# Swaps in a nanobody against a CobW C-terminal domain

A phenylalanine projected from a helix at this site on a bacterial CobW C-terminal domain-containing protein, with arginines and a leucine nearby and an acidic loop alongside. The binder was a nanobody.

Target sequence: MGNLGAMGDGELRGAGGMGAEMGLFKERKWEHDLAERSRARFLVRGLLGCTCPEEIFDHYQVRQQVIGSLPAVELMMGDRLLVWIIDGDKIAEPEQTLGRLLHAGRTERDGRGLNRFRLVVVGDFLSWEKQWAHLAEEMDPKVHLHVLPDMEDQCHVKQK

Starting nanobody: QVQLQESGGGLVQAGGSLRLSCTVSGRIGEDDAVGWFRQAAGKGREFVAAMYWVVGWTYHTDSVKGRFTISKDSAKNTMYLQMNSLKPEDTAVYYCAHGKNGKYFRSEDYVDNWGQGTQVTVSS

Folding the sequences together gives this model.
């Protein structure tokens, strides 16, 4: 896959016509969680393997975003790093969609003058990671794909 | 050096519940995981559940998801494993475990410190 194609008006669609609010549980969790500096830092360094300077964690933004029709959580850090986090359950036809997402992220990175783009797919998506991480870096050494399992917050429960 | 002490094991009937505790002492890094592995008689140690200690994200192996819950009391530096709907195949020695490479903590090869283990026996 040498050509990831242009992502002009090509559609990345979310789940049907139900309205984004009903299907955004994972996105809301990630947006909430990543507002905390220590969680953003652990994601970026611990899970994504970024060797970014510590300073990027002092100034960053987390927001909901829509890429084509696909809901995402966007993390933009220190004028250097762009991360999109996408629910793997919402990716229809991964072979067609992953390339569009990688190209869109690269374009957005460049349009904002950032250095690196990381696409994160959450859920049961691991079978796609090896090939597509390789293809992403082949297209651009500063474009990466990562797959993470579904994670939950700790349950802080004491027995009476 | 991180030290781990489990408690709470015992004998329980199938369908019952048990809560394991693990008291953690020493310095825990920002990337560290603490969690549980178990070893049935005659088998290797297998991953059960983990928490990335500082950020509080948890994950479980499929066979226990929905039945086991991992949690932390930060004031006591204690991690818990609440085990519900126990089955005879959950019978094992349960080990609290700590790893500096939390990303890879599902593998026992990336465990840096082990507790002594606590026996859980589930009778039919």
């Amino acid at each position: 896959m040498g050509n990831l194609g242009a992502m002009g008006d090509g559609e990345l669609r979310g789940a049907g016509g139900m309205g984004a609010e009903m299907g955004l549980f994972k996105e809301r969790k990630w947006e909430h969680d990543l507002a905390e500096r220590s969680r953003a830092r652990f994601l970026v360094r611990g899970l994504l393997g970024c060797t970014c300077p510590e300073e990027i964690f002092d100034h960053y933004q987390v927001r909901q975003q829509v890429i084509g029709s696909l809901p995402a959580v966007e993390l933009m850090m220190g004028d250097r790093l762009l991360v999109w986090i996408i629910d793997g359950d919402k990716i229809a036809e991964p072979e067609q969609t992953l390339g569009r997402l990688l190209h869109a992220g690269r374009t957005e990175r460049d349009g904002r003058g950032l250095n690196r783009f990381r696409l994160v797919v959450v859920g049961d998506f691991l079978s796609w990671e090896k090939q597509w991480a390789h293809l992403a870096e082949e297209m651009d050494p500063k474009v990466h794909l990562h797959v993470l399992p579904d994670m939950e917050d700790q349950c802080h429960v004491k027995q009476k | 050096q991180v030290q781990l002490q489990e408690s709470g094991g015992g004998l329980v009937q199938a369908g019952g519940s048990l809560r394991l505790s693990c008291t953690v002492s020493g310095r825990i890094g920002e990337d560290d995981a603490v969690g549980w592995f178990r070893q049935a008689a005659g088998k290797g140690r297998e991953f059960v559940a983990a928490m990335y200690w500082v950020v509080g994200w948890t994950y479980h192996t499929d066979s226990v998801k929905g039945r086991f819950t991992i949690s932390k009391d930060s004031a006591k530096n204690t991690m818990y494993l609440q085990m519900n709907s126990l089955k005879p195949e959950d019978t094992a020695v349960y080990y609290c475990a700590h790893g500096k490479n939390g990303k890879y903590f599902r593998s026992e090869d990336y465990v840096d410190n082990w507790g002594q283990g606590t026996q859980v026996t589930v009778s039919s």

All structures and outcomes were computed, not measured by experiment. Residues were numbered sequentially along each chain, without an antibody numbering scheme. Each variant carried swaps in the binder and was compared with the parent sequence, the best design up to that point.

## Isoleucine in place of Tyr52, glutamate in place of Val55

In CDR2, Tyr52 packed against target Phe42, Leu47 and Met151. Val55 touched target Phe42 and Arg39, and its backbone hydrogen-bonded to the arginine. Introducing these swaps lowered predicted binding sharply. No reliable pose emerged, perhaps because a hydrophobic patch had lost a ring and gained a charge.

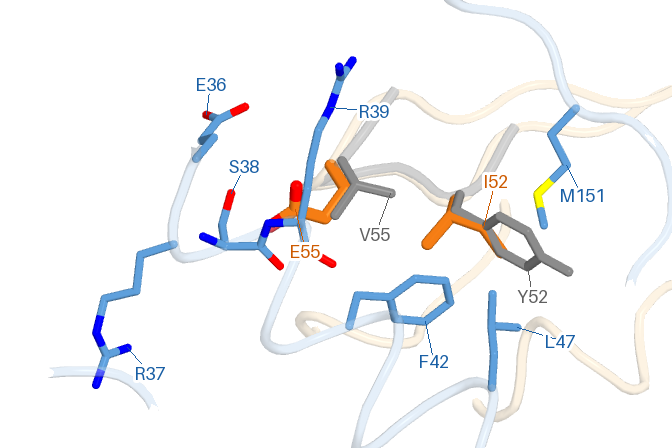
Isoleucine at 52 and glutamate at 55, overlaid on the earlier pose near target Arg39, Phe42 and Met151, with old side chains gray, new ones orange and target residues blue. These views use one predicted model apiece and draw its polar contacts as dashes; the text goes by what most predictions agree on, which may be fewer bonds.

## Isoleucine in place of Tyr52, glutamine in place of Gly56

Tyr52 lay on the hydrophobic patch, and Gly56 made a backbone-to-backbone hydrogen bond with target Gln154. With this variant, binding was expected to decrease. The model could not place the binder with confidence, leaving either swap a possible cause.

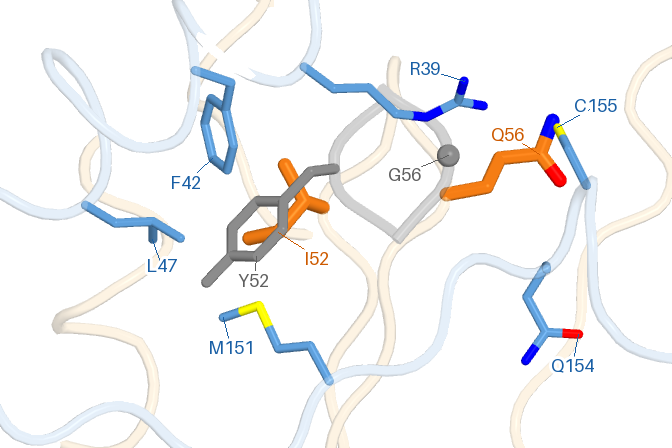
Isoleucine at 52 and glutamine at 56, near target Phe42, Met151 and Gln154.

## Asparagine in place of Tyr59, glutamine in place of Lys103

Tyr59 in CDR2 only grazed target Asp150, as Lys103 in CDR3 did target Gly46 and Leu47. The variant was predicted to perform like the parent sequence, which was retained. Asn59 met target Pro149, and Gln103 packed against Leu47 and hydrogen-bonded to its backbone. Binder Lys72 lost its backbone bond to Gln154, possibly offsetting the gains.

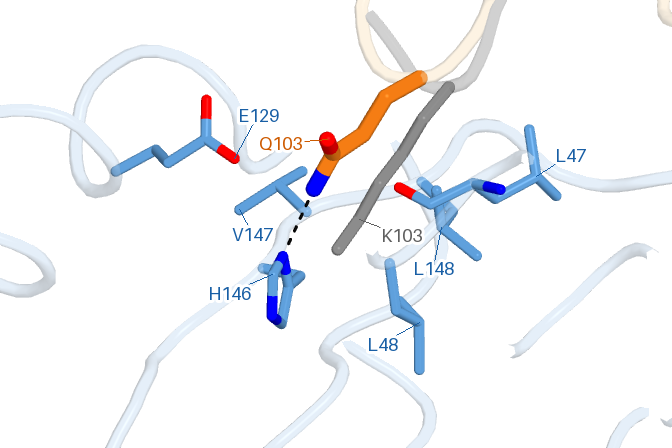
Glutamine at 103 near target Leu47 and His146, with the old binder overlaid on the new pose.

## Isoleucine in place of Tyr52, tyrosine in place of Lys103

Tyr52 covered target Phe42, Leu47 and Met151, while Lys103 made only glancing contact. The binder's modelled grip was greatly loosened. Every variant with Ile52 had now lacked a credible pose, suggesting that a shorter, branched side chain could not stand in for the ring.

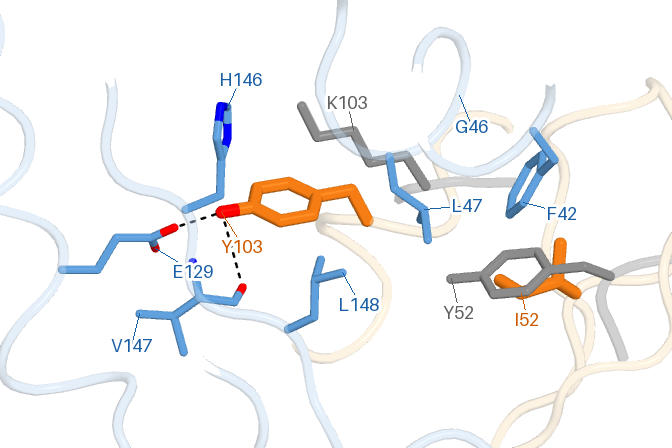
Isoleucine at 52 and tyrosine at 103, near target Phe42, Leu47 and His146.

## Tyrosine in place of Thr58, phenylalanine in place of Tyr59

Thr58 hydrogen-bonded to the backbone of target Glu152 and touched Gln154, while Tyr59 brushed Asp150. These swaps left predicted binding about level and were not kept. Tyr58 preserved the backbone pairing and lay along target Glu152 to Gln154, and Phe59 reached Pro149 and Met151. Binder Met51 and Lys72 let go of Gln154, so the changes may have cancelled.

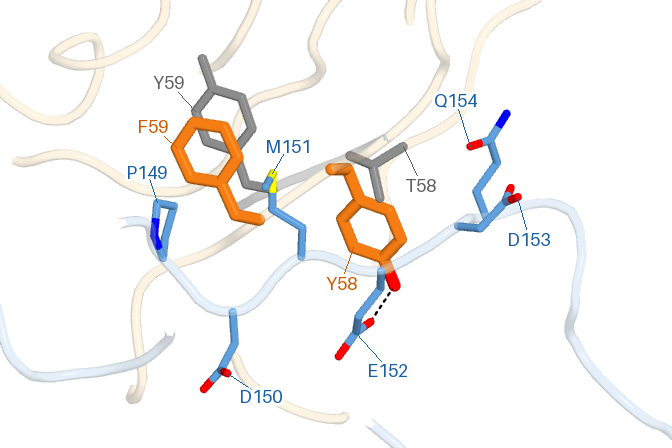
Tyrosine at 58 and phenylalanine at 59, along the target loop from Pro149 to Gln154.

## Phenylalanine in place of Gly56, aspartate in place of Tyr59

Gly56 paired with the backbone of target Gln154, and Tyr59 skimmed Asp150. Binding was expected to fall below that of the parent sequence. Phe56 kept the pairing and reached target Gln159, and Asp59 touched Met151. However, the pose shifted, and binder Trp57 lost target Trp30 and Asp33. Added bulk, or a carboxylate beside an acidic loop, could have been responsible.

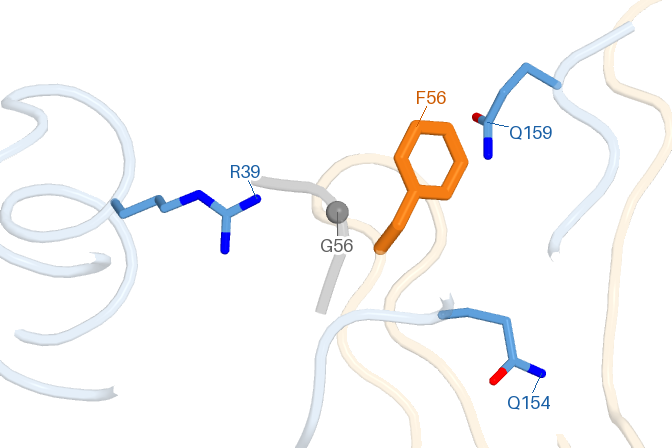
Phenylalanine at 56, near target Arg39, Gln154 and Gln159.

## Threonine in place of Gly102, arginine in place of Lys103

In CDR3, Gly102 had no stable contact, and Lys103 grazed target Gly46 and Leu47. The variant was predicted to outperform the parent sequence and replaced it. Arg103 formed a salt bridge with target Glu129 and a hydrogen bond with His146, and binder Tyr104 also bonded to Glu129. Thr102 made only light contact. Arginine's reach and multiple hydrogen-bond donors offered a plausible explanation, though neither swap was tested alone.

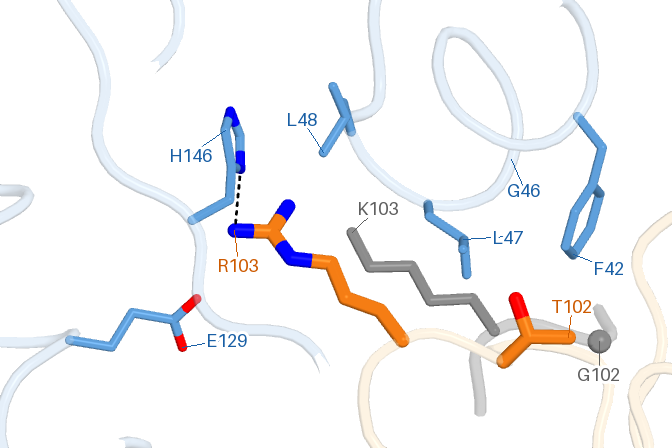
Threonine at 102 and arginine at 103, near target Leu47, Glu129 and His146.

## Methionine in place of Glu30, aspartate in place of Trp57

Glu30 in CDR1 formed a salt bridge with target Arg41. Trp57 nestled among target Trp30, Leu34, Arg39, Phe42 and Met151 and hydrogen-bonded to Asp33. The modelled grip was severely weakened, and no dependable pose remained. The variant had probably emptied a hydrophobic pocket and set one acid against another, besides giving up the salt bridge.

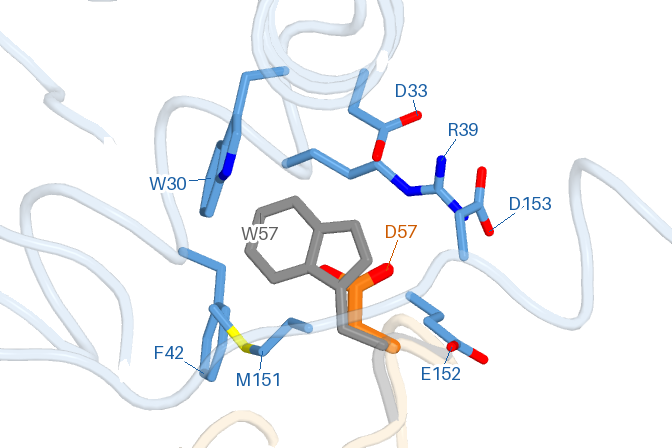
Aspartate at 57, overlaid on the earlier pose near target Trp30, Asp33 and Phe42.

## Phenylalanine in place of Asp31, serine in place of Val54

Asp31 in CDR1 rested on target Phe42, and Val54 in CDR2 had no lasting contact. Introducing the pair raised predicted binding, and both entered the parent sequence. Phe31 spread over target Phe42, Arg45 and Gly46, while Ser54 just brushed Phe42. A flat ring likely suited this helix face, where glycine leaves room, better than a carboxylate did.

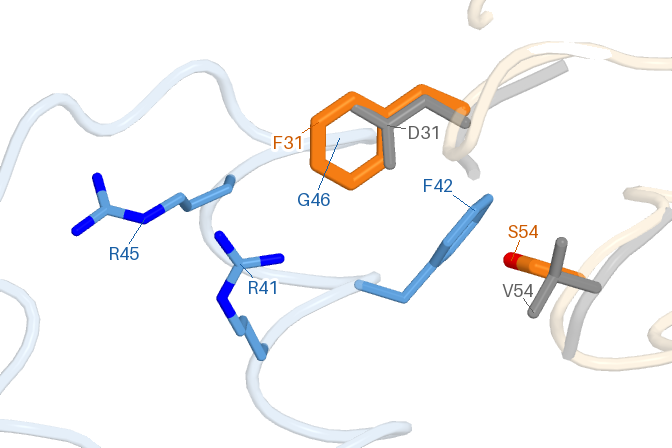
Phenylalanine at 31 and serine at 54, near target Phe42, Arg45 and Gly46.

## Alanine in place of Val55, lysine in place of Tyr59

Val55 engaged target Arg39 and Phe42, and Tyr59 by now packed against Pro149 and Met151. Binding was expected to drop steeply. Ala55 retained only Phe42, and Lys59 merely skimmed Asp150 and Glu152. Binder Tyr52 lost Leu47, and the hydrogen bonds of Gly56 and Trp57 disappeared. Reduced nonpolar packing may have unseated CDR2.

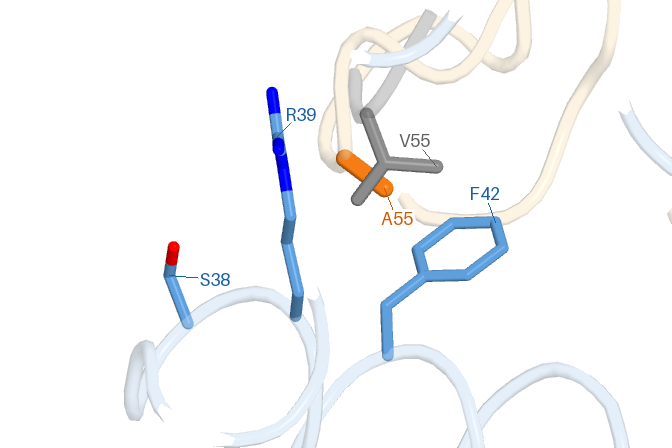
Alanine at 55, near target Arg39 and Phe42.

## Leucine in place of Phe31, aspartate in place of Gly56

Phe31 covered target Phe42, Arg45 and Gly46, and Gly56 bonded to Gln154. The variant underperformed the parent sequence in the prediction. Leu31 fell short of Arg45, Asp56 lost the backbone bond, and binder Val55 lost its bond to Arg39. Less helix coverage and an acid near target Glu152 and Asp153 may both have counted.

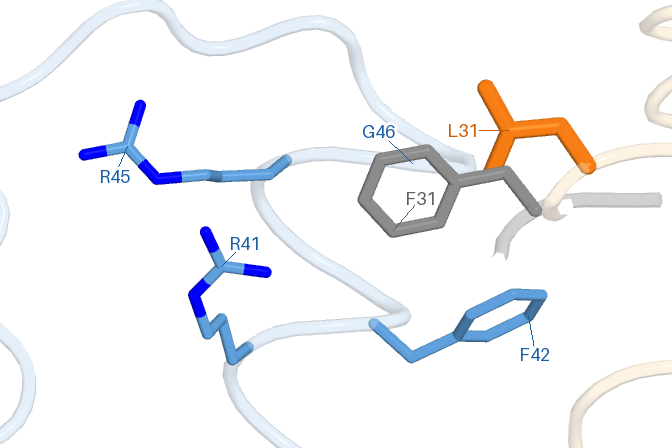
Leucine at 31, near target Phe42, Arg45 and Gly46.

## Isoleucine in place of Phe31, arginine in place of Tyr52

Both original rings lay against target Phe42, with Tyr52 also reaching Leu47 and Met151. The modelled grip became far looser. No trustworthy pose was found, plausibly because Phe42 had lost two aromatic partners while a charge entered the patch.

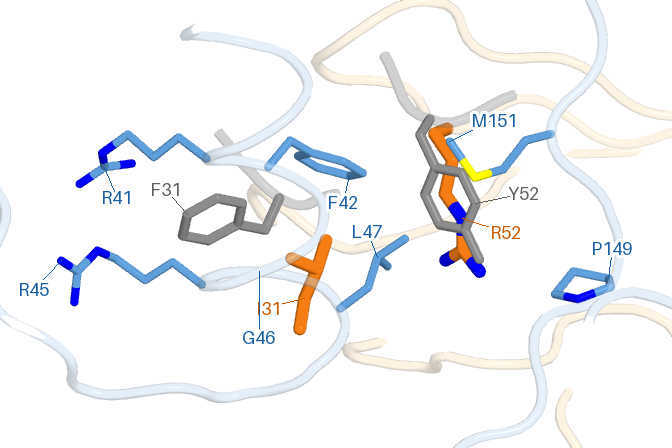
Isoleucine at 31 and arginine at 52, near target Phe42, Leu47 and Met151.

## Valine in place of Asn101, aspartate in place of Tyr110

Neither CDR3 residue made steady contact with the target. These swaps raised predicted binding and were carried forward. Val101 packed against target Phe42 and Leu47, and binder Arg103 settled against His146. The small nonpolar valine probably extended coverage of the hydrophobic patch. Asp110 stayed clear of the target, so contacts did not explain any part it played.

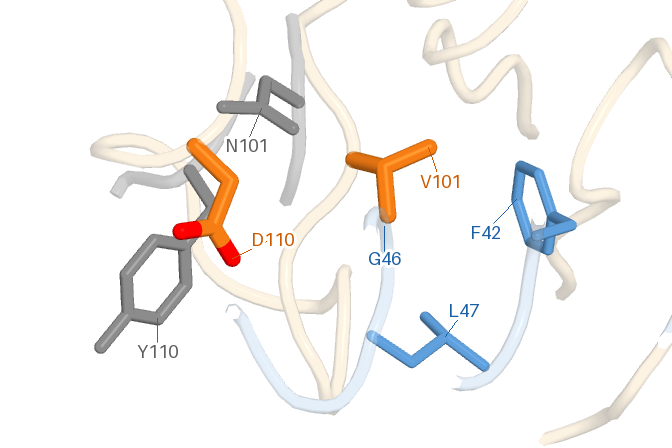
Valine at 101 and aspartate at 110, with target Phe42, Gly46 and Leu47.

## Methionine in place of Glu30, tryptophan in place of Ser54

Glu30 paired with target Arg41, and Ser54 lightly touched Phe42. Binding was expected to decrease greatly. Met30 only grazed Phe42, Trp54 found no steady partner, and binder Val101 and Arg103 lost some packing. Both Met30 variants had fared poorly, hinting that the salt bridge mattered, although each carried another swap.

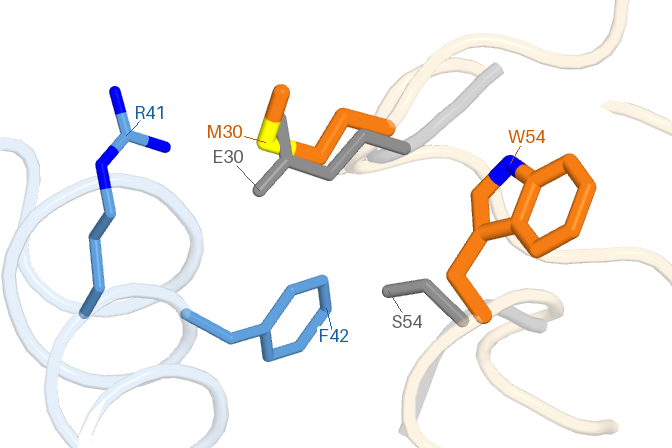
Methionine at 30 and tryptophan at 54, with target Arg41 and Phe42.

## Isoleucine in place of Phe31, glycine in place of Thr102

Phe31 spanned target Phe42, Arg45 and Gly46, while Thr102 brushed Leu47. The variant was predicted to trail the parent sequence. Ile31, like leucine, missed Arg45. Gly102 still brushed Leu47, but binder Val101 and Arg103 came away from it, suggesting that threonine had helped hold CDR3 in shape.

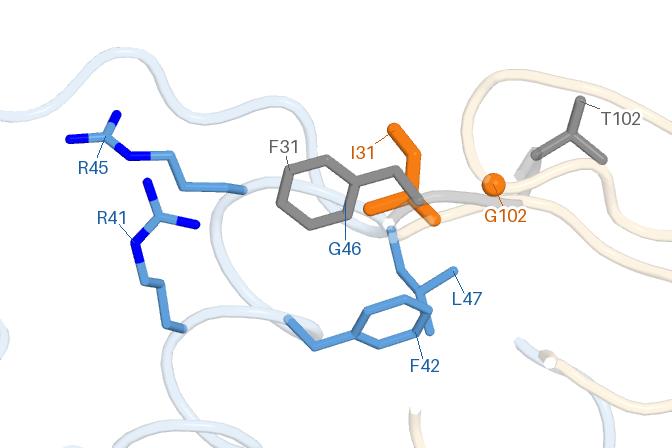
Isoleucine at 31 and glycine at 102, near target Phe42, Arg45 and Leu47.

## Glutamate in place of Tyr52, threonine in place of Ser54

Tyr52 bridged target Phe42, Leu47 and Met151, and Ser54 skimmed Phe42. The modelled grip loosened. Thr54 behaved much like serine, but Glu52 kept only Phe42, and binder Arg103 lost packing against Leu47, His146 and Leu148. A carboxylate seemed a poor match for this nonpolar surface.

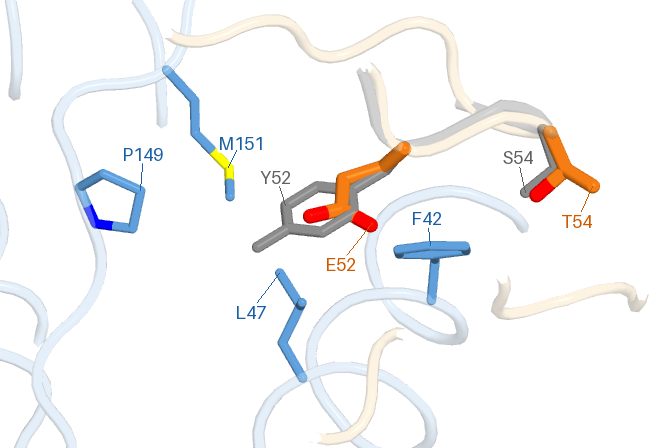
Glutamate at 52 and threonine at 54, near target Phe42, Leu47 and Met151.

## Phenylalanine in place of Tyr52, lysine in place of Thr58

Tyr52 occupied the hydrophobic patch, and Thr58 held target Glu152 and Gln154. Introducing these swaps lowered predicted binding substantially. Phe52 kept all of tyrosine's partners, whereas Lys58 kept only the backbone pairing with Glu152. The pose shifted, breaking the bond from binder Gly56 to Gln154 and the salt bridge from binder Arg103 to Glu129. Lysine was the likelier cause, but the missing tyrosine hydroxyl could not be excluded.

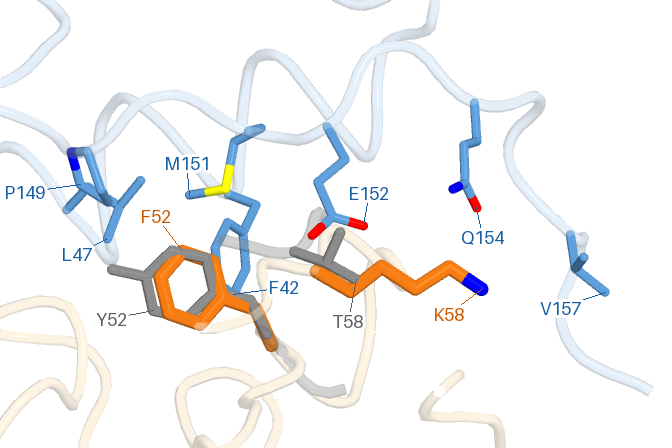
Phenylalanine at 52 and lysine at 58, near target Phe42, Glu152 and Gln154.

## The resulting design and what the target wanted

The best design carried Phe31, Ser54, Val101, Thr102, Arg103 and Asp110. It was predicted to bind far better than the starting nanobody, with a confidently modelled interface.

Final sequence: QVQLQESGGGLVQAGGSLRLSCTVSGRIGEFDAVGWFRQAAGKGREFVAAMYWSVGWTYHTDSVKGRFTISKDSAKNTMYLQMNSLKPEDTAVYYCAHGKVTRYFRSEDDVDNWGQGTQVTVSS

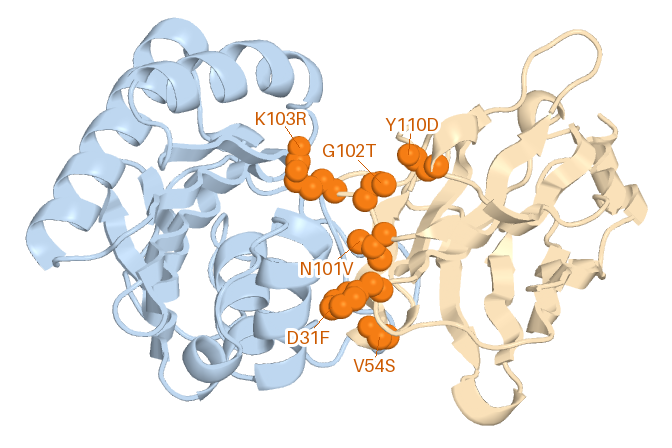
The whole final complex, with the target pale blue, the binder pale orange and side chains that differ from the start as orange spheres.

Because swaps came in pairs, individual preferences remained inferences. The predictions favored surrounding target Phe42 and Leu47 with nonpolar side chains: rings at binder positions 31, 52 and 57, and valines at 55 and 101. Around that core, they favored glutamate at 30 for target Arg41, and arginine at 103, next to Thr102, for target Glu129 and His146. Along the acidic loop, they favored glycine at 56 and threonine or tyrosine at 58, preserving the backbone bonds to target Gln154 and Glu152. Uncharged side chains were tolerated at 59.

The predictions disfavored variants that removed the core rings, enlarged Gly56, gave up the Glu30 salt bridge, or put a charge at 52 or anywhere from 55 to 59, even a lysine beside the acidic loop.